# Minibinder variants against the G8 domain of human CEMIP2

The starting design is a 78-residue minibinder that lies against the G8 domain of the human cell surface hyaluronidase CEMIP2, pairing its strands with the target's.

Target sequence: RNWDPGQDSAKQVVIKEGDMLRLTSDATVHSIVIQDGGLLVFGDNKDGSRNITLRTHYILIQDGGALHIGAEKCRYKSKATITLYGKSDEGESMPTFGKKFIGVEAGGTLELHGARKASWTLLAR

Starting binder sequence: QPSSVVESFLLIVRRPDGSTSRQRLEVVIDEDERLIRIRILEGEPIANLEVRRISRDNFAIGFPEDNDDDLDIAISSN

Predicted starting complex, target first:
């Protein structure tokens, strides 16, 4: 379940049904497609000491696929970065989304949960 | 009683010459009303950068036009 693809800018990654990949270190790949039943999760730890950067041209989240960085009731404590890279005359242009994107098709799930807004709500109560 | 999911991101565009532009966004998604509101909390609007609902069923963060820039999408507890 732990996933460490390393630095491989030519690798096209497909995360399929039954694949639950937990990214634990920096990675570079060409592209990522998360299909129905696939899950990509950024690893975290209790003291927030991770600093994970995932470099890719794009992440396409299809119906039933999911990408999680943190959760609503368990915010991501570490630092996570997704870097969209690639030159204008290279890469793969995907319908609707282009070449460099995080795209969520109908039925896909994107959950990115960092800190911010809860502070003012607590003060009001 | 909240019915919305509210998230924030730090977006950094890095250009080939080393220059950068920063923007912090708040994205509010109201599941019941199919409403997405996007608000800049810090920084100025960045050209060629999209965080939006593309259609009734699709959402995207990225560059609609081709360029040589990198985009960092940063999630942090800070």
């Amino acid at each position: 379940r732990n996933w460490d693809p390393g630095q491989d800018s030519a690798k096209q990654v497909v995360i399929k049904e039954g694949d639950m990949l937990r990214l634990t270190s920096d990675a570079t790949v060409h592209s990522i497609v998360i299909q129905d039943g696939g899950l990509l999760v950024f690893g975290d730890n209790k003291d927030g000491s991770r600093n994970i950067t995932l470099r890719t041209h794009y992440i396409l989240i299809q119906d039933g696929g999911a990408l999680h960085i943190g959760a609503e009731k368990c915010r991501y404590k570490s630092k996570a970065t997704i870097t969209l890279y690639g030159k204008s005359d290279e890469g793969e242009s995907m319908p609707t989304f282009g070449k460099k994107f995080i795209g969520v098709e109908a039925g896909g799930t994107l959950e990115l949960h960092g800190a911010r807004k809860a502070s003012w709500t607590l003060l009001a109560r | 009683q909240p019915s919305s999911v509210v998230e924030s991101f730090l977006l950094i565009v890095r250009r080939p010459d080393g220059s950068t532009s920063r923007q912090r966004l708040e994205v509010v998604i109201d599941e019941d009303e199919r409403l997405i509101r996007i608000r800049i909390l810090e920084g100025e609007p960045i050209a060629n950068l999209e965080v939006r609902r593309i259609s009734r069923d699709n959402f995207a963060i990225g560059f609609p036009e081709d360029n040589d820039d990198d985009l960092d999408i940063a999630i942090s507890s800070n």

Binder strand 5 forms backbone hydrogen bonds with target Ile102 and Val104, and strand 6 does so with target Ala80, Ile82 and Leu84. Along strand 6, binder Leu71, Ile73 and Ile75 meet hydrophobic target side chains, while the loop between these strands makes polar contacts with target Ser88, Lys99 and Lys100.

All structures and binding outcomes here come from computational prediction, not measurement. Each design is made from, and compared with, the best design so far, called the template.

## 1. p.Asn67Leu + p.Asp70Gln

With p.Asn67Leu + p.Asp70Gln in place, the binder is predicted to fall far below the starting template. Binder Asn67 hydrogen-bonds to target Ser88 and Lys100, and binder Asp70 forms a salt bridge with target Arg55. Leucine has no polar side chain and glutamine no charge, so either loss could matter, but the variant cannot be placed reliably on the target.

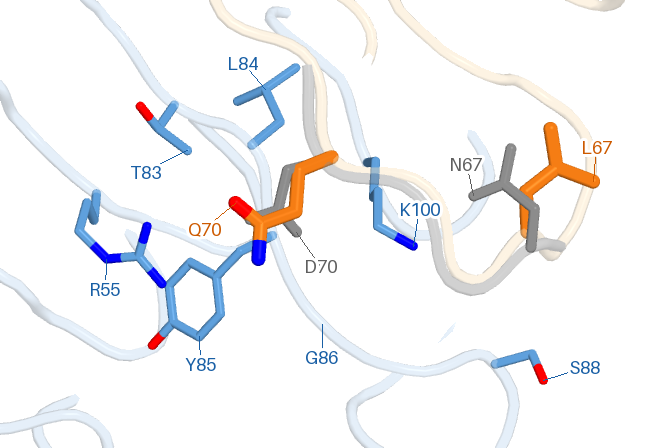
Binder p.Asn67Leu + p.Asp70Gln near target Arg55, Tyr85, Ser88 and Lys100, with old side chains gray, new ones orange and target residues blue. Only one of the repeated predictions is pictured each time, with dashes for its possible hydrogen bonds; the text follows the consensus of the predictions, so the two can differ.

## 2. p.Ser3Ile + p.Asp57Asn

Predicted affinity for the p.Ser3Ile + p.Asp57Asn variant goes up slightly. Binder Ser3 has no lasting contact, whereas Ile3 grazes target Val104 and Leu110. Binder Asn57 keeps the aspartate's backbone bond to target Ala106. A little added hydrophobic contact may help, though the two effects cannot be separated. Both replacements enter the template.

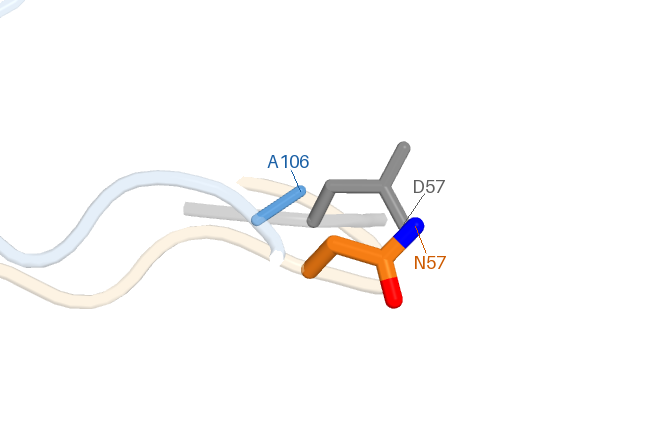
Binder p.Asp57Asn beside target Ala106.

## 3. p.Val6Thr

For p.Val6Thr, predicted binding is essentially unchanged relative to the template. In strand 1, binder Val6 rests against target Leu112. Thr6 keeps that contact, touches target His113 and hydrogen-bonds to the backbones of target Leu112 and Gly114. The added bonds bring no evident benefit, and the template keeps valine.

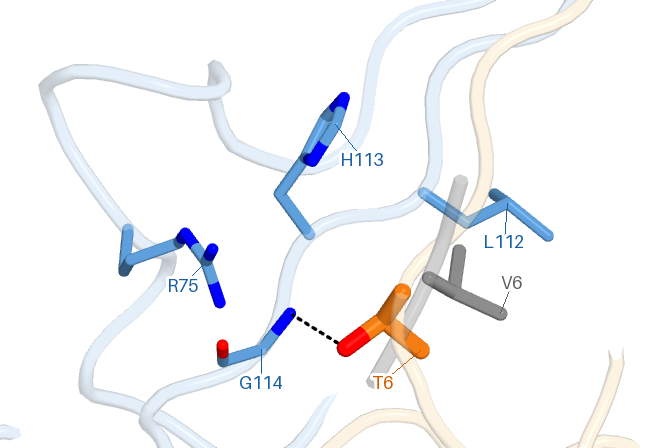
Binder p.Val6Thr with target Arg75, Leu112, His113 and Gly114.

## 4. p.Ser4Arg

With p.Ser4Arg in place, the binder is predicted to outperform the template slightly. Binder Ser4 makes a backbone bond with target Leu110, while Arg4 instead forms a salt bridge with target Glu111. Farther along strand 1, binder Glu7 and Phe9 gain contact with target His113 and Leu112, respectively. Pairing opposite charges plausibly explains the gain, and Arg4 is carried forward.

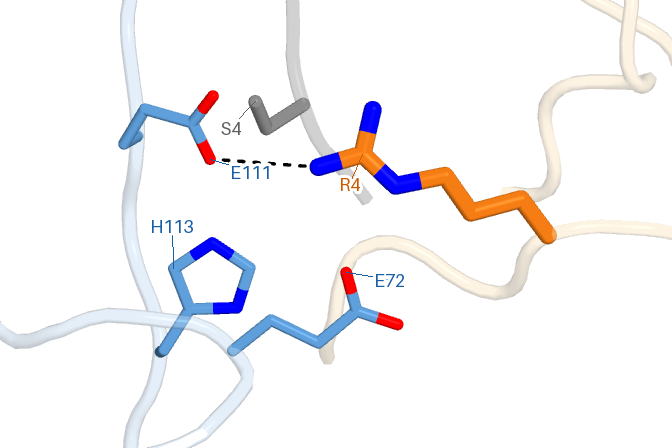
Binder p.Ser4Arg near target Glu72, Glu111 and His113, with the old binder laid onto the new pose.

## 5. p.Arg52Ser + p.Phe59Leu

Predicted affinity for p.Arg52Ser + p.Phe59Leu stays about the same. Neither residue at binder position 52 engages the target steadily. In strand 5, binder Leu59 keeps the backbone bond to target Val104 but loses the phenylalanine's packing against target Val104 and Leu110. Binder Ile3 settles against that valine, perhaps compensating. Neither replacement is kept.

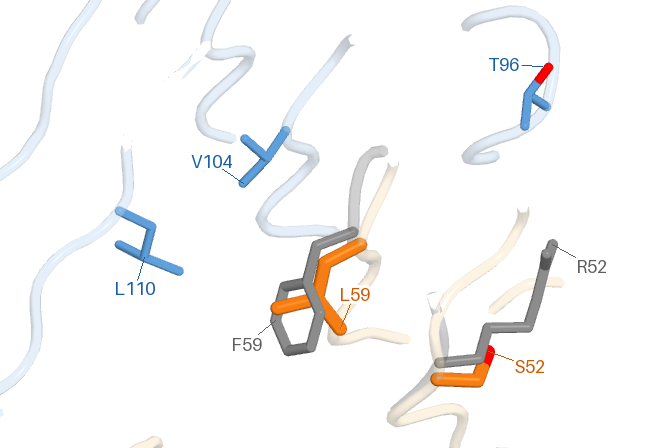
Binder p.Arg52Ser + p.Phe59Leu with target Thr96, Val104 and Leu110.

## 6. p.Asn67Thr

For p.Asn67Thr, computed binding is about level with the template, which is retained. Binder Thr67 preserves the loop's backbone bonds to target Ser88 and Lys100 but loses the asparagine's side-chain bond to that lysine. That bond therefore seems dispensable, at least when another small polar residue fills the position.

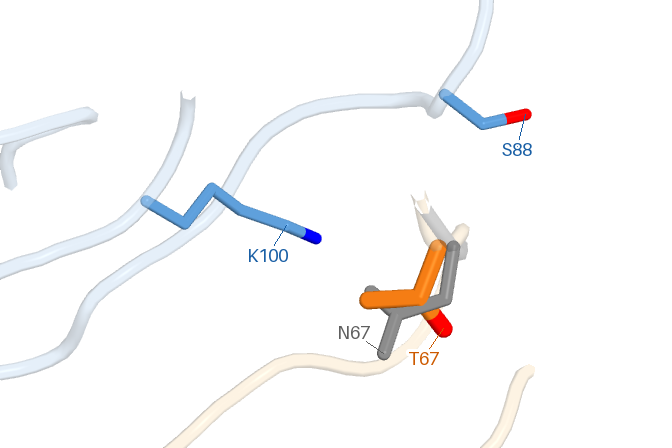
Binder p.Asn67Thr beside target Ser88 and Lys100.

## 7. p.Asn57Tyr

With p.Asn57Tyr in place, the binder is expected to roughly match the template. Binder Asn57 lies against target Ala106, whereas the longer Tyr57 hydrogen-bonds to target Glu111. The binder's N-terminus gains contacts as its Phe9 leaves target Leu112. These exchanges may cancel out, and Asn57 stays.

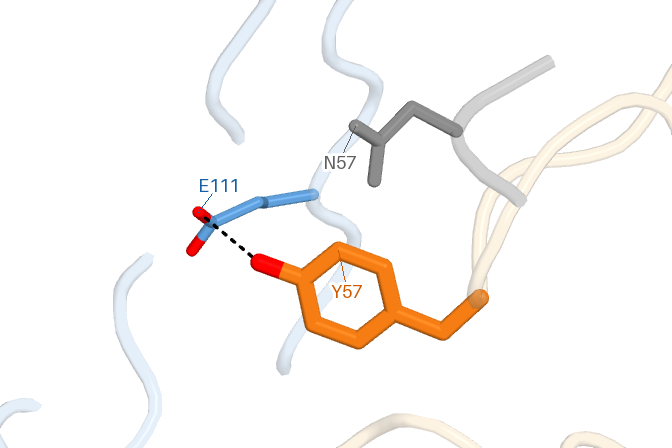
Binder p.Asn57Tyr near target Glu111, with the old binder laid onto the new pose.

## 8. p.Ser8Tyr + p.Phe63Tyr

Predicted affinity for p.Ser8Tyr + p.Phe63Tyr drops sharply, and the pair is set aside. In the template, binder Ser8 has no regular target partner, while binder Phe63 leans on target Lys100 and bonds to its backbone. The variant yields no dependable model of the complex. Extra bulk at position 8 or the new hydroxyl at position 63 might fit poorly, but the cause is unresolved.

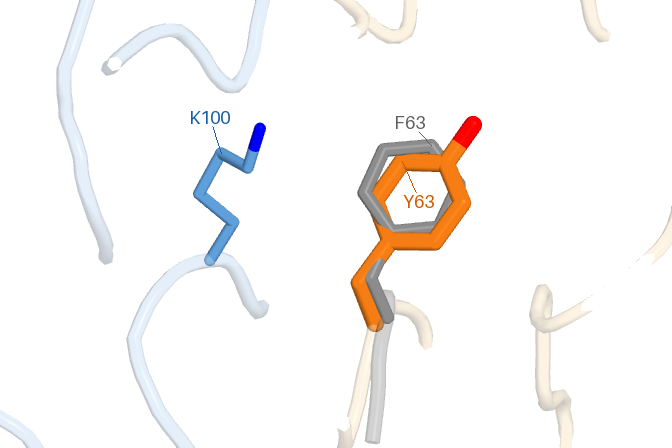
Binder p.Phe63Tyr beside target Lys100.

## 9. p.Glu7Val + p.Asp72Gly

For p.Glu7Val + p.Asp72Gly, modelled binding is greatly weakened relative to the template. Binder Glu7 forms a salt bridge with target Arg75, and binder Asp72 contacts target Thr81 and hydrogen-bonds to target Thr83. The variant's placement is too uncertain to give new contacts. Valine removes a charge, while glycine removes a side chain and may loosen strand 6. Neither is kept.

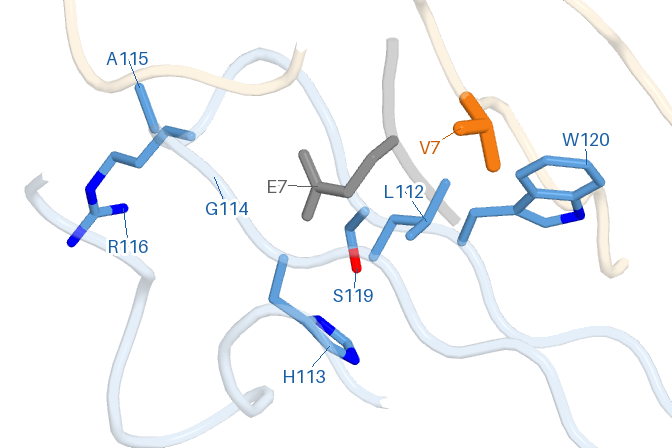
Binder p.Glu7Val near target Leu112, His113, Arg116 and Trp120.

## 10. p.Ile75Leu

With p.Ile75Leu in place, the binder is predicted to perform much like the template. In strand 6, binder Ile75 nestles against target Ile69 and Leu112 and makes a backbone bond with target Ala80. Of these, Leu75 loses only the Leu112 contact. A hydrophobic residue of equal size appears adequate, and the template keeps isoleucine.

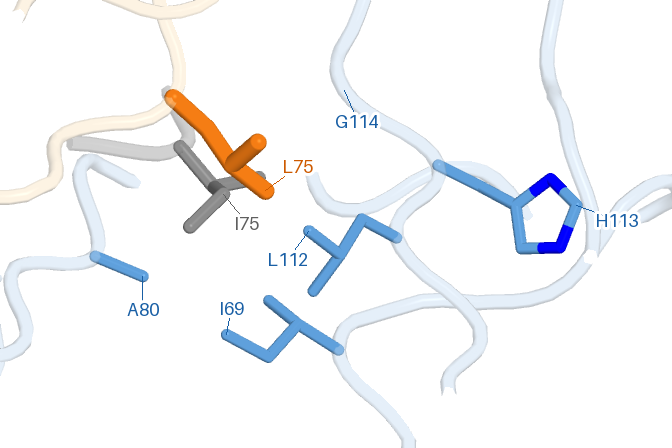
Binder p.Ile75Leu among target Ile69, Ala80 and Leu112.

## 11. p.Asn57Lys + p.Ile75Glu

Predicted affinity for p.Asn57Lys + p.Ile75Glu falls steeply. Binder Lys57 loses the asparagine's contact with target Ala106. Binder Glu75 still reaches target Ala80 and Leu112, but no longer target Ile69. A carboxylate in these hydrophobic surroundings is probably costly, although the lysine may contribute too. The template stands.

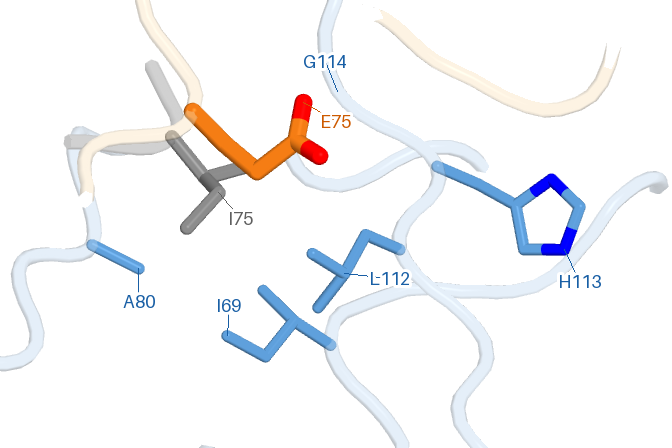
Binder p.Ile75Glu among target Ile69, Ala80 and Leu112.

## 12. p.Val5Ile + p.Asp72Thr

For p.Val5Ile + p.Asp72Thr, predicted binding is about unchanged, and neither replacement is adopted. Binder Ile5, like the valine, only brushes the target near its Arg116. Binder Thr72 reproduces the aspartate's contact with target Thr81 and hydrogen bond to target Thr83. This suggests that a hydroxyl can serve here without a negative charge.

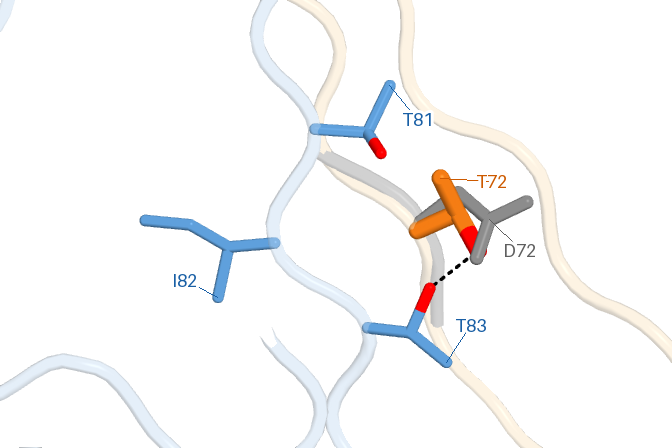
Binder p.Asp72Thr opposite target Thr81, Ile82 and Thr83.

## 13. p.Glu7Leu + p.Ile75Ala

With p.Glu7Leu + p.Ile75Ala in place, the binder is predicted to underperform the template. Binder Leu7 gives up the salt bridge to target Arg75 and only skims target Leu112 and Ala118. Binder Ala75 keeps its backbone bond but loses contact with target Ile69 and Leu112. Alanine may be too small for this site, though its effect is not isolated. Both replacements are dropped.

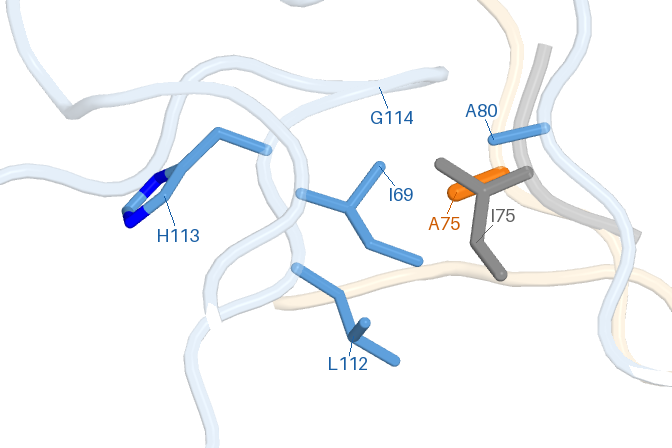
Binder p.Ile75Ala among target Ile69, Ala80 and Leu112.

## 14. p.Val6Thr + p.Glu7Gly

Predicted affinity for p.Val6Thr + p.Glu7Gly goes up. Binder Val6 makes only glancing contact in this template, whereas Thr6 forms backbone bonds with target Leu110 and Leu112 and a hydrogen bond to target His113. Binder Gly7 loses the salt bridge to target Arg75, while binder Gln1 and Pro2 gain backbone bonds to target Gly107.

Glycine may let strand 1 pair more closely with the target. Thr6 alone makes little difference in design 3, but on an earlier template, so the gain could reflect Gly7 or a combination of residues. Both replacements are carried forward.

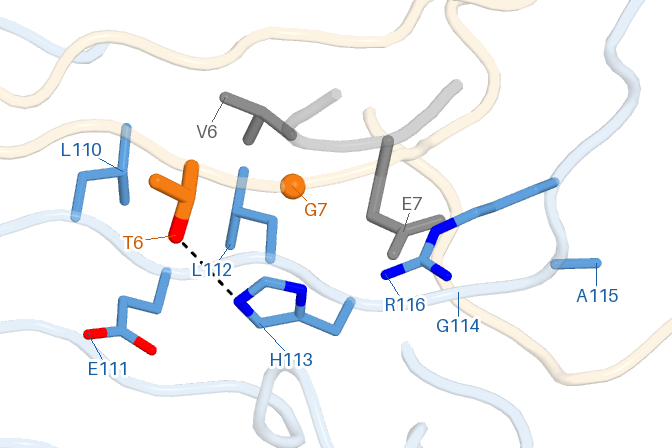
Binder p.Val6Thr + p.Glu7Gly alongside target Leu110 through Arg116.

## 15. p.Ser8Glu + p.Phe9Val

For p.Ser8Glu + p.Phe9Val, computed binding is weakened relative to the template. Binder Ser8 now makes backbone bonds with target Leu112 and Gly114, and Glu8 trades them for a salt bridge with target Arg116. Binder Val9 loses the phenylalanine's contact with target Leu112, and the N-terminal pairing shifts. The new charge pair apparently cannot offset these changes, and neither replacement is kept.

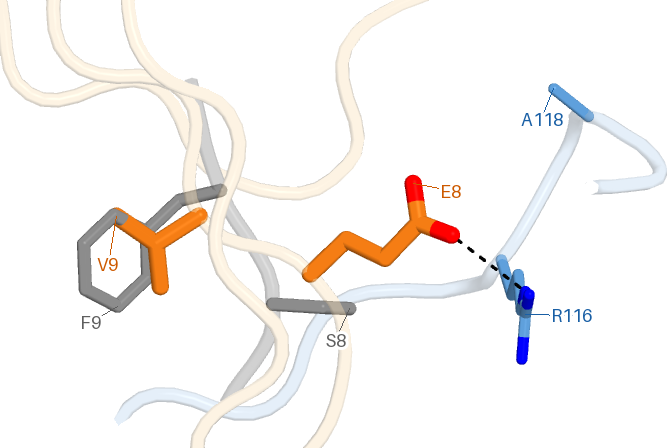
Binder p.Ser8Glu + p.Phe9Val near target Arg116 and Ala118, with the old binder laid onto the new pose.

## 16. p.Gln1Tyr

With p.Gln1Tyr in place, the binder is expected to trail the template slightly. Both residues make a backbone bond with target Gly107, but only binder Gln1 rests against target Ala106. Losing that contact may explain the small decline, although contacts also shift elsewhere. Gln1 stays.

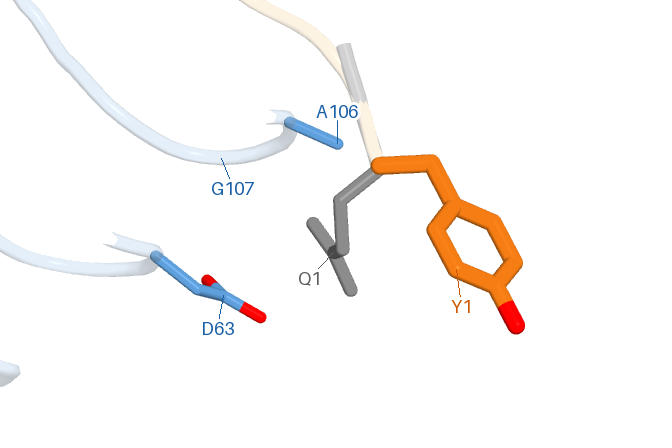
Binder p.Gln1Tyr with target Asp63, Ala106 and Gly107.

## 17. p.Ser76Asn

Predicted affinity for p.Ser76Asn rises slightly. Just past strand 6, binder Ser76 touches target Lys79 and bonds to the backbone of target Ala115. Binder Asn76 hydrogen-bonds to the target backbone at Tyr76, Ser78 and Ala115 and lies against target Lys79 and Gly114. Its longer amide side chain seems to bridge two target loops, although binder Ser8 loses its bonds to target Gly114. Asn76 is kept.

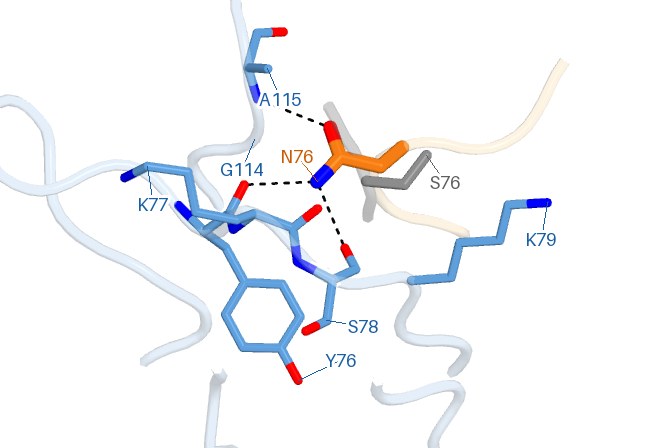
Binder p.Ser76Asn with target Tyr76, Ser78, Lys79, Gly114 and Ala115.

## The final design

Design 17 is the best overall and is predicted to bind far better than the start. It carries p.Ser3Ile + p.Ser4Arg + p.Val6Thr + p.Glu7Gly + p.Asp57Asn + p.Ser76Asn, and its interface is modelled with confidence.

Final binder sequence: QPIRVTGSFLLIVRRPDGSTSRQRLEVVIDEDERLIRIRILEGEPIANLEVRRISRNNFAIGFPEDNDDDLDIAINSN

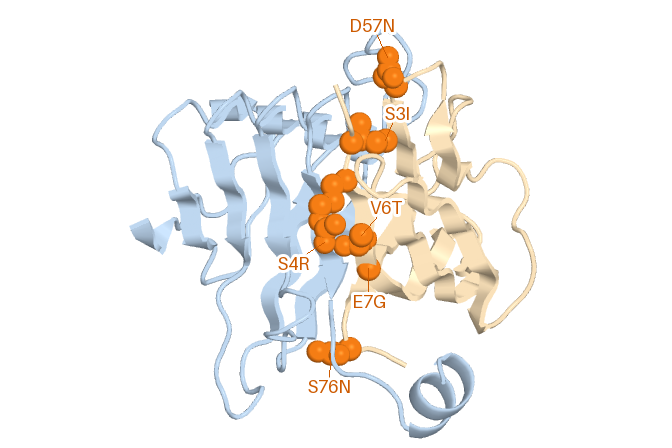
The whole final complex, with the target pale blue, the binder pale orange and side chains that differ from the start as orange spheres.

## What the target wants from a binder

The predictions favor extensive backbone pairing through binder strands 1, 5 and 6. Near the binder's N-terminus, they favor a positive residue at position 4 facing target Glu111, and Thr6 together with Gly7. Hydrophobic binder residues at 3, 5 and 9 cover target Val104, Leu110 and Leu112.

In strand 6, binder Leu71 and Ile73 supply hydrophobic contact, though neither is varied here. The predictions favor isoleucine or leucine at binder position 75, a hydrogen-bonding aspartate or threonine at 72, and asparagine at 76 to reach the target's loop backbones. Binder position 67 accepts asparagine or threonine, 57 tolerates tyrosine, and 59 appears to tolerate leucine.

The main cautions come from paired replacements, so individual blame is uncertain. In the binder, the predictions argue against a charged or very small residue at 75, glycine at 72, Leu67 with Gln70, tyrosines at both 8 and 63, and Glu8 with Val9, which gains a salt bridge at the expense of strand pairing and hydrophobic contact.